Biochemist: The starting design is a 94-residue minibinder: GKEKRKEKAIKILKDLLKKIEKEFKPSKEAMDLFKESFDALIDFIENGKFNEEVAKDFKDVAVFRFRVNVSKDEKKIKEFEKILEEYLKEVLKQ

Its target is BolA-like protein 2: MSNVCQLVEEKLKKEFEASHVEVKDLSDGCGAKIEAVIVSEKFQGKPLLQRHKMVYGCLEEEMKTIHAFSQKTYTPEQWAKQQAN

Folding the sequences together gives this model.
Amino acid sequence: MSNVCQLVEEKLKKEFEASHVEVKDLSDGCGAKIEAVIVSEKFQGKPLLQRHKMVYGCLEEEMKTIHAFSQKTYTPEQWAKQQAN
Amino acid sequence: GKEKRKEKAIKILKDLLKKIEKEFKPSKEAMDLFKESFDALIDFIENGKFNEEVAKDFKDVAVFRFRVNVSKDEKKIKEFEKILEEYLKEVLKQ
């Protein structure tokens, strides 16, 4: 697991007080391509664009070295619905 | 009427997406990420919820996506942002 992935996970957990975070390194462990899942009550009532803006704002420094980043954002209710099937 | 203004706004956004593809030639994966943002913005327009705040959020996300997924070259990033501002200004006029 790369240092960038560990830092991203830690920052996302803290910033969003997240009940769940998944960070996946899709590169050869260098942290150049990252996929993230973030579950947080702070996303409640926020449309997709706002949620994505919040995540990018949290990771501004880390994004300098990341070359591909995708994210999926959920409230705990949305996450529970996703997991129920 | 209102429906024609929505259609014109959506056409301007589709033209923007084509301009981005032609001018910057992002990867297929990067284009898919842009399309996600464009679909979200089109939904705001169709539901009558588009405004300056939504346009700013779209621009900010799009610029971040460009910086991360397309190019770290500040000159290209500024060019991209200027194009976004020009097109979004036209969408806001609708």
């Amino acid at each position: 697991m790369s240092n960038v992935c560990q830092l991203v996970e830690e920052k996302l957990k803290k910033e969003f007080e997240a009940s769940h975070v998944e960070v996946k390194d899709l590169s050869d462990g260098c942290g150049a391509k990252i996929e993230a899942v973030i579950v947080s009550e702070k996303f409640q009532g926020k449309p997709l664009l706002q949620r994505h803006k919040m995540v990018y704002g949290c990771l501004e420094e880390e994004m300098k070295t990341i070359h591909a980043f995708s994210q999926k954002t959920y409230t705990p209710e949305q996450w529970a619905k996703q997991q129920a099937n | 009427g209102k429906e024609k203004r929505k259609e014109k706004a959506i056409k301007i956004l589709k033209d923007l997406l084509k301009k981005i593809e032609k001018e910057f030639k992002p990867s297929k994966e990067a284009m898919d990420l842009f399309k996600e943002s464009f679909d979200a913005l089109i939904d705001f327009i169709e539901n009558g919820k588009f405004n300056e705040e939504v346009a700013k959020d779209f621009k900010d996300v799009a610029v971040f996506r460009f910086r991360v997924n397309v190019s770290k070259d500040e000159k290209k990033i500024k060019e991209f942002e200027k194009i976004l501002e020009e097109y979004l200004k036209e969408v806001l006029k609708q």

How does the binder sit?

Structural biologist: Its second and third helices face the target. Binder Ala40, Phe44 and Phe58 gather around target Leu49, while binder Asp57 and Asp60 form salt bridges with target Lys53. Further along, the third helix covers target His52 and Tyr56, and binder Asn69 and Lys72 hydrogen-bond to the target's backbone. All structures and binding effects here are computed, and would take experiments to confirm.

Biochemist: Binder Ala40, in helix 2, rests on target Leu49, and Val61, in helix 3, on target His52 and Lys53. What about Ala40→Trp with Val61→Ile?

Structural biologist: The pair is predicted to impair binding severely, and no reliable pose emerges. Both edits add bulk, so crowding is plausible, but neither can be singled out.

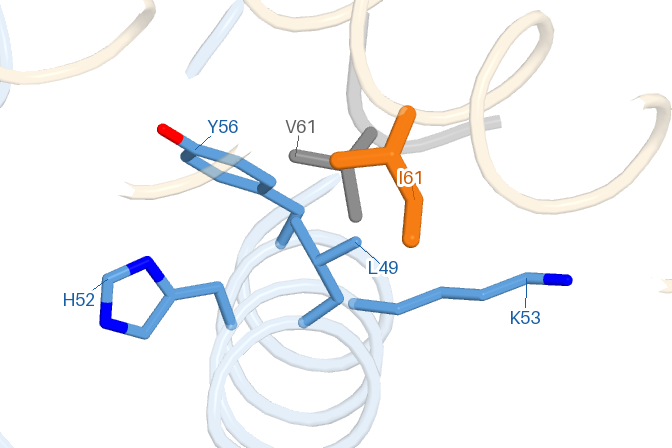
Val61→Ile, with the old side chain gray, the new one orange, and target Leu49, His52, Lys53 and Tyr56 blue. Throughout, dashed lines are the polar contacts of just the one model drawn; the description keeps to bonds found in a majority of the models.

Biochemist: And Glu36→Asn? That helix 2 glutamate only grazes target Leu48 and His52.

Structural biologist: A large predicted loss, with the binder's placement uncertain. Such faint contacts don't explain it, though asparagine generally suits helices less well than glutamate.

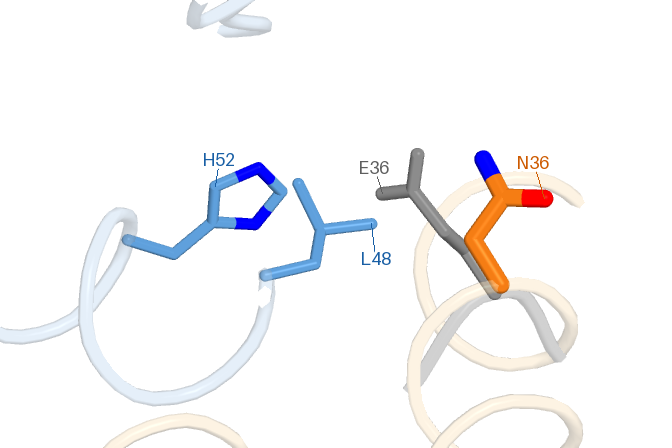
Glu36→Asn beside target Leu48 and His52.

Biochemist: What happens with Asp57→Phe, at one of helix 3's salt bridges to target Lys53?

Structural biologist: It is predicted to impair binding greatly. The mutant has no dependable pose, perhaps because phenylalanine cannot pair with the lysine's charge.

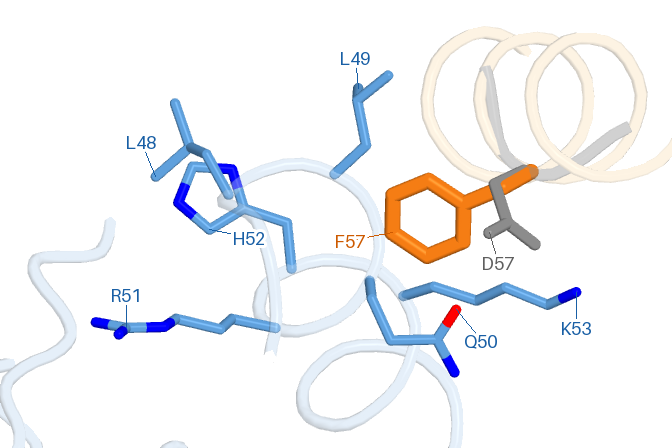
Asp57→Phe, laid onto the earlier design's pose, near target Leu49, His52 and Lys53.

Biochemist: How about Val61→Leu alone, against target His52 and Lys53?

Structural biologist: The predicted loss is large, and the new contacts can't be assigned. Leucine is also hydrophobic but reaches further, so I infer that space here is tight.

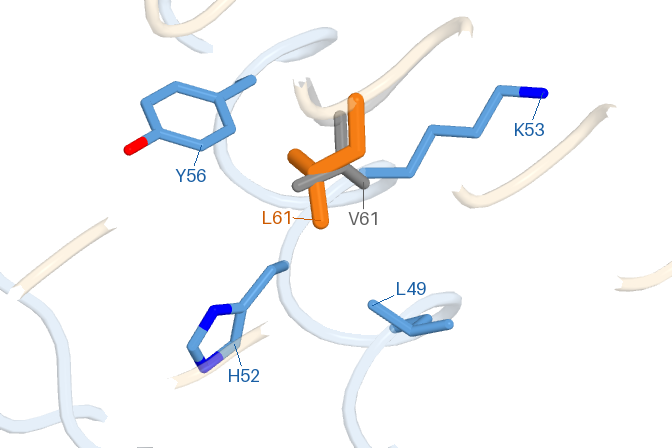
Val61→Leu among target Leu49, His52, Lys53 and Tyr56.

Biochemist: What does Ala40→Asp do where the alanine meets target Leu49?

Structural biologist: It is predicted to impair binding, leaving the docking uncertain. Burying a charge against leucine would probably be costly.

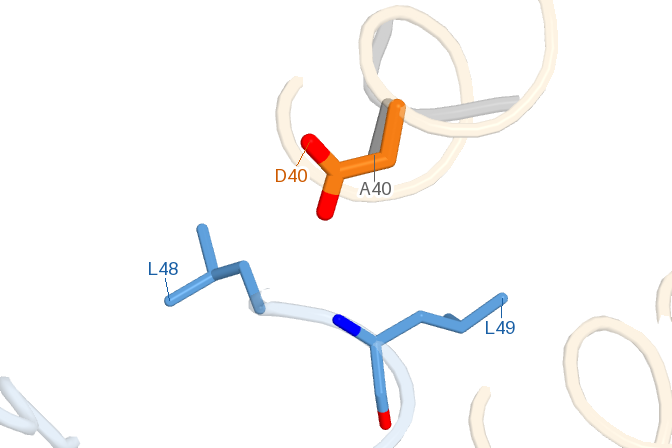
Ala40→Asp next to target Leu48 and Leu49.

Biochemist: Binder Val68, late in helix 3, nestles against target Met63, Ile66 and Ala68. What about Val68→Leu?

Structural biologist: That brings a large predicted loss and no trustworthy arrangement of the chains. This hydrophobic patch may fit only a short side chain.

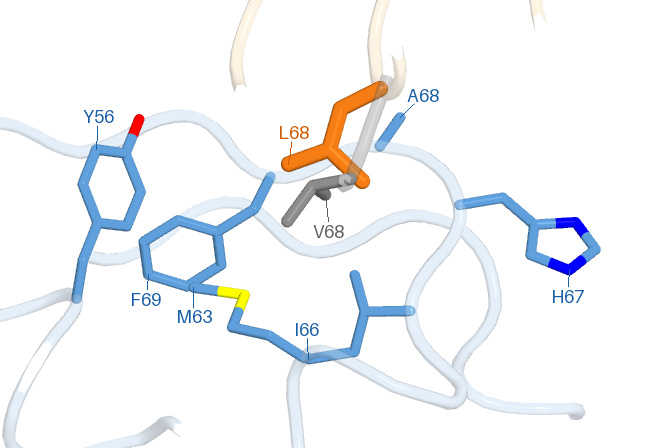
Val68→Leu with target Tyr56, Met63, Ile66 and Ala68.

Biochemist: Binder Ser37 brushes target Leu49, and Lys72, in a binder loop, hydrogen-bonds to the backbone of target Met63 and Ile66. How do Ser37→Ala and Lys72→Asp fare together?

Structural biologist: They are predicted to impair binding sharply, with no clear pose. Aspartate cannot donate lysine's hydrogen bonds, a possible cause, but the serine edit may contribute too.

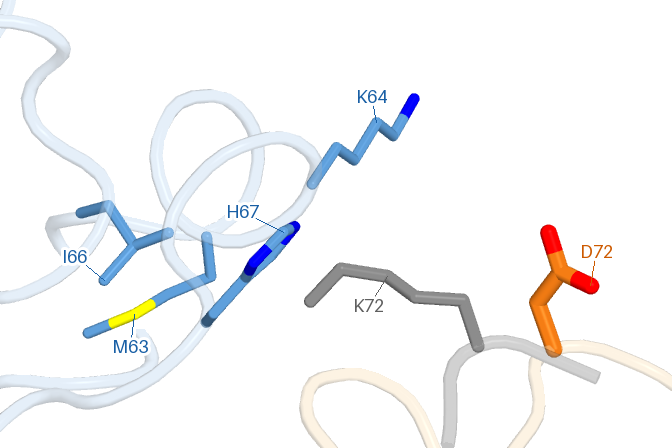
Lys72→Asp near target Met63, Lys64, Ile66 and His67.

Biochemist: And Ala40→Ile, at the contact with target Leu49?

Structural biologist: A predicted loss, and the binder can't be placed with confidence. Since both a charged and a hydrophobic replacement do worse, alanine's small size is probably what suits this spot.

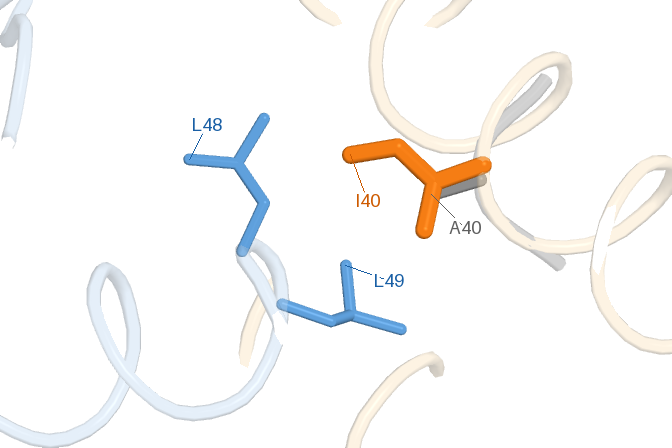
Ala40→Ile beside target Leu48 and Leu49.

Biochemist: Binder Phe64, in helix 3, lies against target Tyr56. What does Phe64→Ser do?

Structural biologist: It is predicted to improve binding greatly, and this mutant replaces the starting design as the running best. Serine still touches the tyrosine, and binder Lys72 gains contact with target His67. Removing the ring may let this end of the helix settle more comfortably.

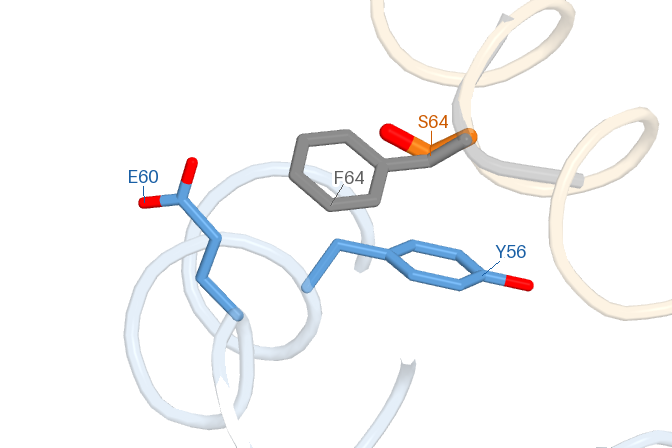
Phe64→Ser with target Tyr56 and Glu60.

Biochemist: On that background, what about Ala40→Trp with Asp57→Tyr, changing the contact with target Leu49 and a salt bridge to target Lys53?

Structural biologist: The predicted loss is large, with no credible pose. Crowding at the first site and a missing charge at the second would both fit earlier mutants, but their shares can't be separated.

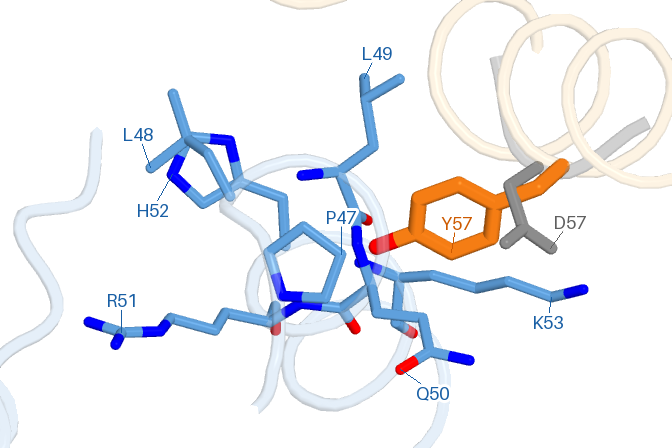
Asp57→Tyr, laid onto the earlier design's pose, near target Leu49, His52 and Lys53.

Biochemist: Binder Arg65, in helix 3, hydrogen-bonds to target His52. What follows from Arg65→Leu?

Structural biologist: A large predicted gain, so Leu65 joins Ser64 in the running best. The hydrogen bond goes and leucine only skims target Tyr56, while binder Val61 picks up target Leu49. Those contacts hardly explain so much; perhaps a long, charged side chain was costly to accommodate here.

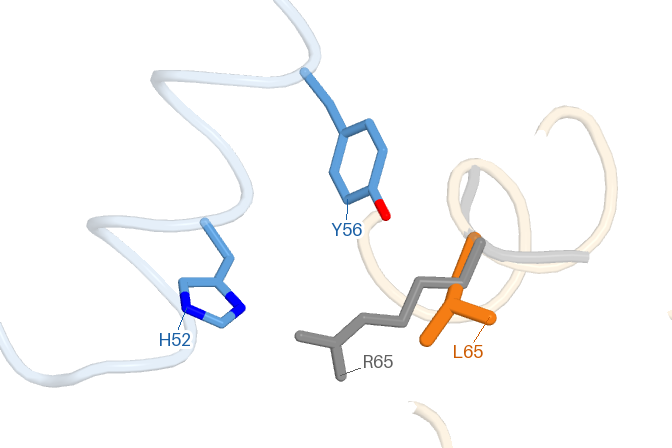
Arg65→Leu beside target His52 and Tyr56.

Biochemist: What about Glu21→Lys with Ser37→Tyr? The helix 1 glutamate has no lasting target contact, and the helix 2 serine just reaches target Leu49.

Structural biologist: Together they are predicted to improve binding, and both enter the running best. Binder Tyr37 lies against target Leu48, Leu49 and His52 and hydrogen-bonds to the histidine, while binder Val61 trades target Leu49 for Tyr56. The ring plausibly fills space serine left open. The new lysine makes no steady contact, but neither edit appears alone, so the credit stays with the pair.

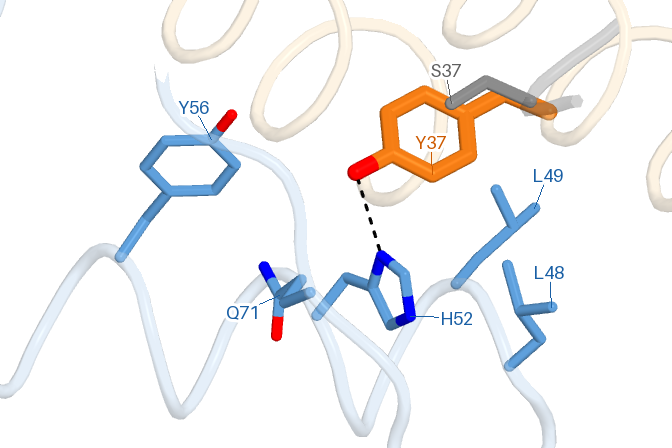
Ser37→Tyr among target Leu48, Leu49 and His52.

Biochemist: Binder Val68 now touches target Tyr56, Met63 and Ile66. How does Val68→Asn fare?

Structural biologist: It is predicted to impair binding. Asparagine keeps the first two contacts, and its backbone hydrogen-bonds to that of target Ala68, but it loses target Ile66. A polar amide probably suits this greasy patch less well than valine.

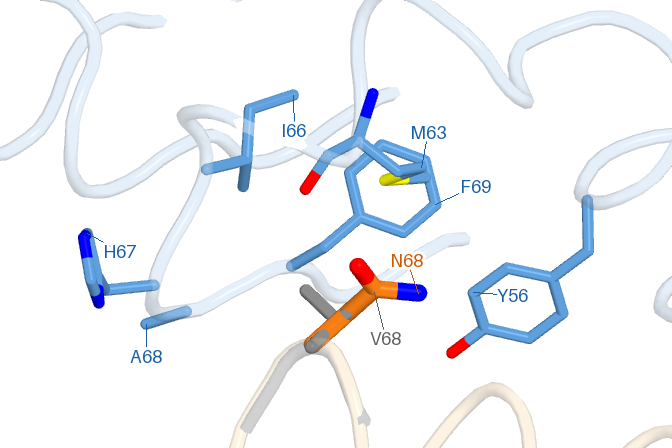
Val68→Asn with target Tyr56, Met63, Ile66 and Ala68.

Biochemist: Next door, binder Asn69 hydrogen-bonds to the backbone of target Phe69. And Asn69→Arg?

Structural biologist: A large loss is predicted. Arginine keeps that bond and touches target Ala68, but binder Leu33 leaves target Ser70, and binder Val68 exchanges target Tyr56 for Phe69. The longer side chain may push the surrounding interface out of register.

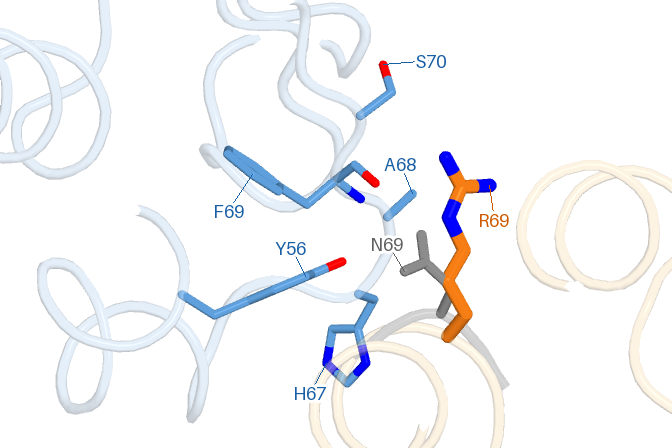
Asn69→Arg near target Ala68, Phe69 and Ser70.

Biochemist: What about Glu81→Arg, in helix 4, where the glutamate has no regular partner on the target?

Structural biologist: Predicted binding is essentially unchanged, so the edit isn't kept. Arginine finds no partner either, and is presumably too distant for the charge reversal to matter.

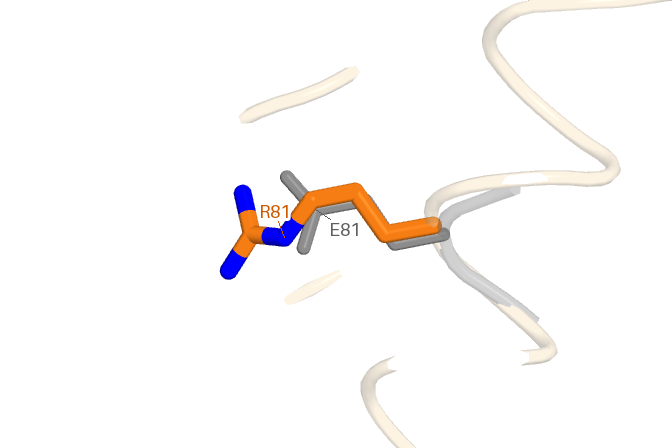
Glu81→Arg, with no target residue close enough to draw.

Biochemist: Binder Val54, in helix 3, lightly touches target Leu49. What does Val54→Phe change?

Structural biologist: Predicted binding stays about level, and the running best stands. The ring merely grazes target Pro47 and Leu49, apparently burying little extra surface.

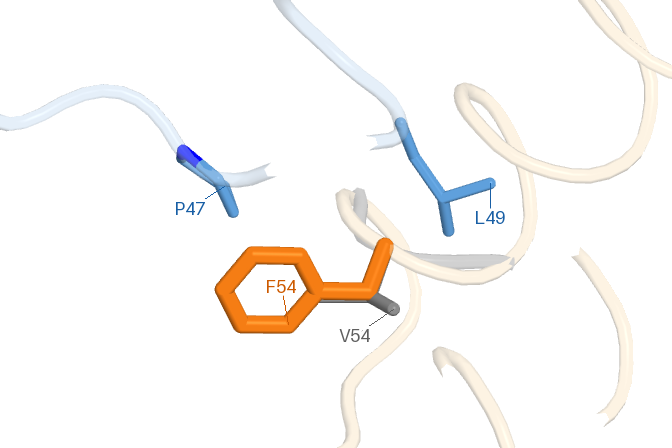
Val54→Phe beside target Pro47 and Leu49.

Biochemist: And Phe44→Ala, where the helix 2 ring now rests on target Pro47?

Structural biologist: No appreciable change is predicted, and phenylalanine stays. Alanine gives up the contact, which suggests this edge of the interface contributes little.

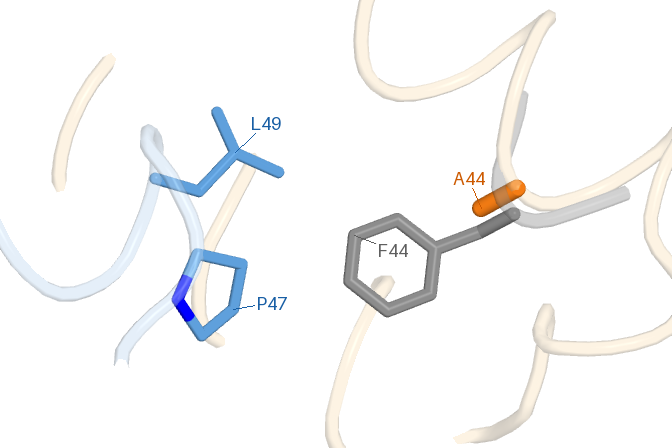
Phe44→Ala near target Pro47 and Leu49.

Biochemist: Binder Ser64 touches target Tyr56, while binder Lys72 bonds to the backbone of target Met63 and Ile66 and lies along target Lys64 and His67. What about Ser64→Phe with Lys72→Val?

Structural biologist: The combination is predicted to impair binding heavily. Phenylalanine still meets the tyrosine, but valine holds none of the lysine's contacts. Undoing the earlier serine edit and losing those bonds may both count.

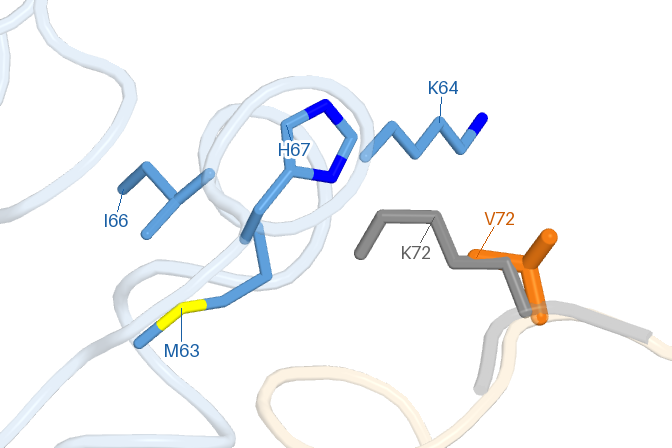
Lys72→Val with target Met63, Lys64, Ile66 and His67.

Biochemist: Binder Val61 sits against target His52, Lys53 and Tyr56, and binder Leu65 skims that tyrosine. How do Val61→Trp and Leu65→Tyr do?

Structural biologist: They give a large predicted loss, without a convincing pose. Two big rings a helical turn apart may overfill the middle of the interface, though either could be responsible.

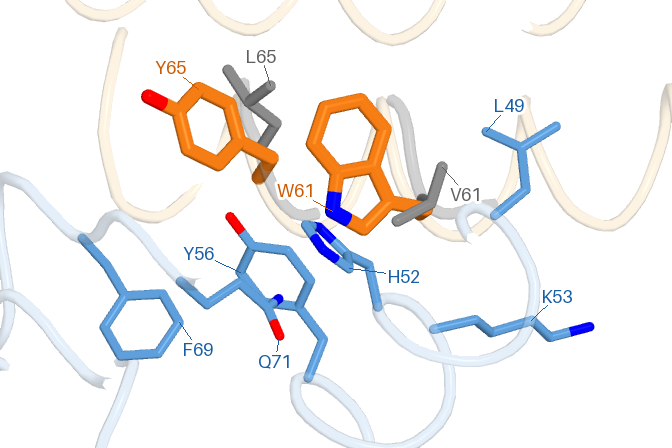
Val61→Trp and Leu65→Tyr, laid onto the earlier design's pose, near target His52, Lys53 and Tyr56.

Biochemist: Which design comes out best overall?

Structural biologist: The one carrying Glu21→Lys, Ser37→Tyr, Phe64→Ser and Arg65→Leu, with a confidently modelled interface and a large predicted gain over the start: GKEKRKEKAIKILKDLLKKIKKEFKPSKEAMDLFKEYFDALIDFIENGKFNEEVAKDFKDVAVSLFRVNVSKDEKKIKEFEKILEEYLKEVLKQ

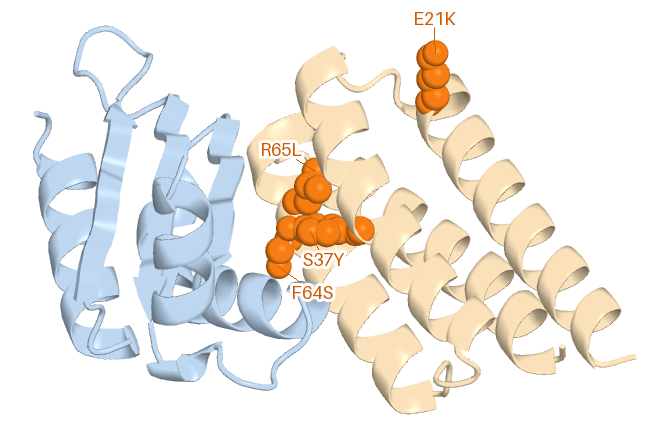
The final complex, with the target pale blue, the binder pale orange, and side chains that differ from the start as orange spheres.

Biochemist: So what does this target want from a binder?

Structural biologist: The predictions favor compact side chains at the close contacts: binder Ala40 on target Leu49, binder Val61 on target His52, Lys53 and Tyr56, and binder Val68 on target Tyr56, Met63 and Ile66. Near that tyrosine, they prefer serine to phenylalanine at binder position 64, and leucine to arginine at 65. There is room for a hydrogen-bonding ring at binder position 37, although Tyr37 is favored only in company with Lys21.

They also favor keeping the binder's polar anchors: Asp57 opposite target Lys53, and Asn69 and probably Lys72 on the target's backbone. Binder Glu36 is worth keeping too, while the edits at 44, 54 and 81 make little difference. They argue against extra bulk at binder positions 40, 61, 68 and 69, charged or polar groups at 40 and 68, and an aromatic ring in place of the acid at 57.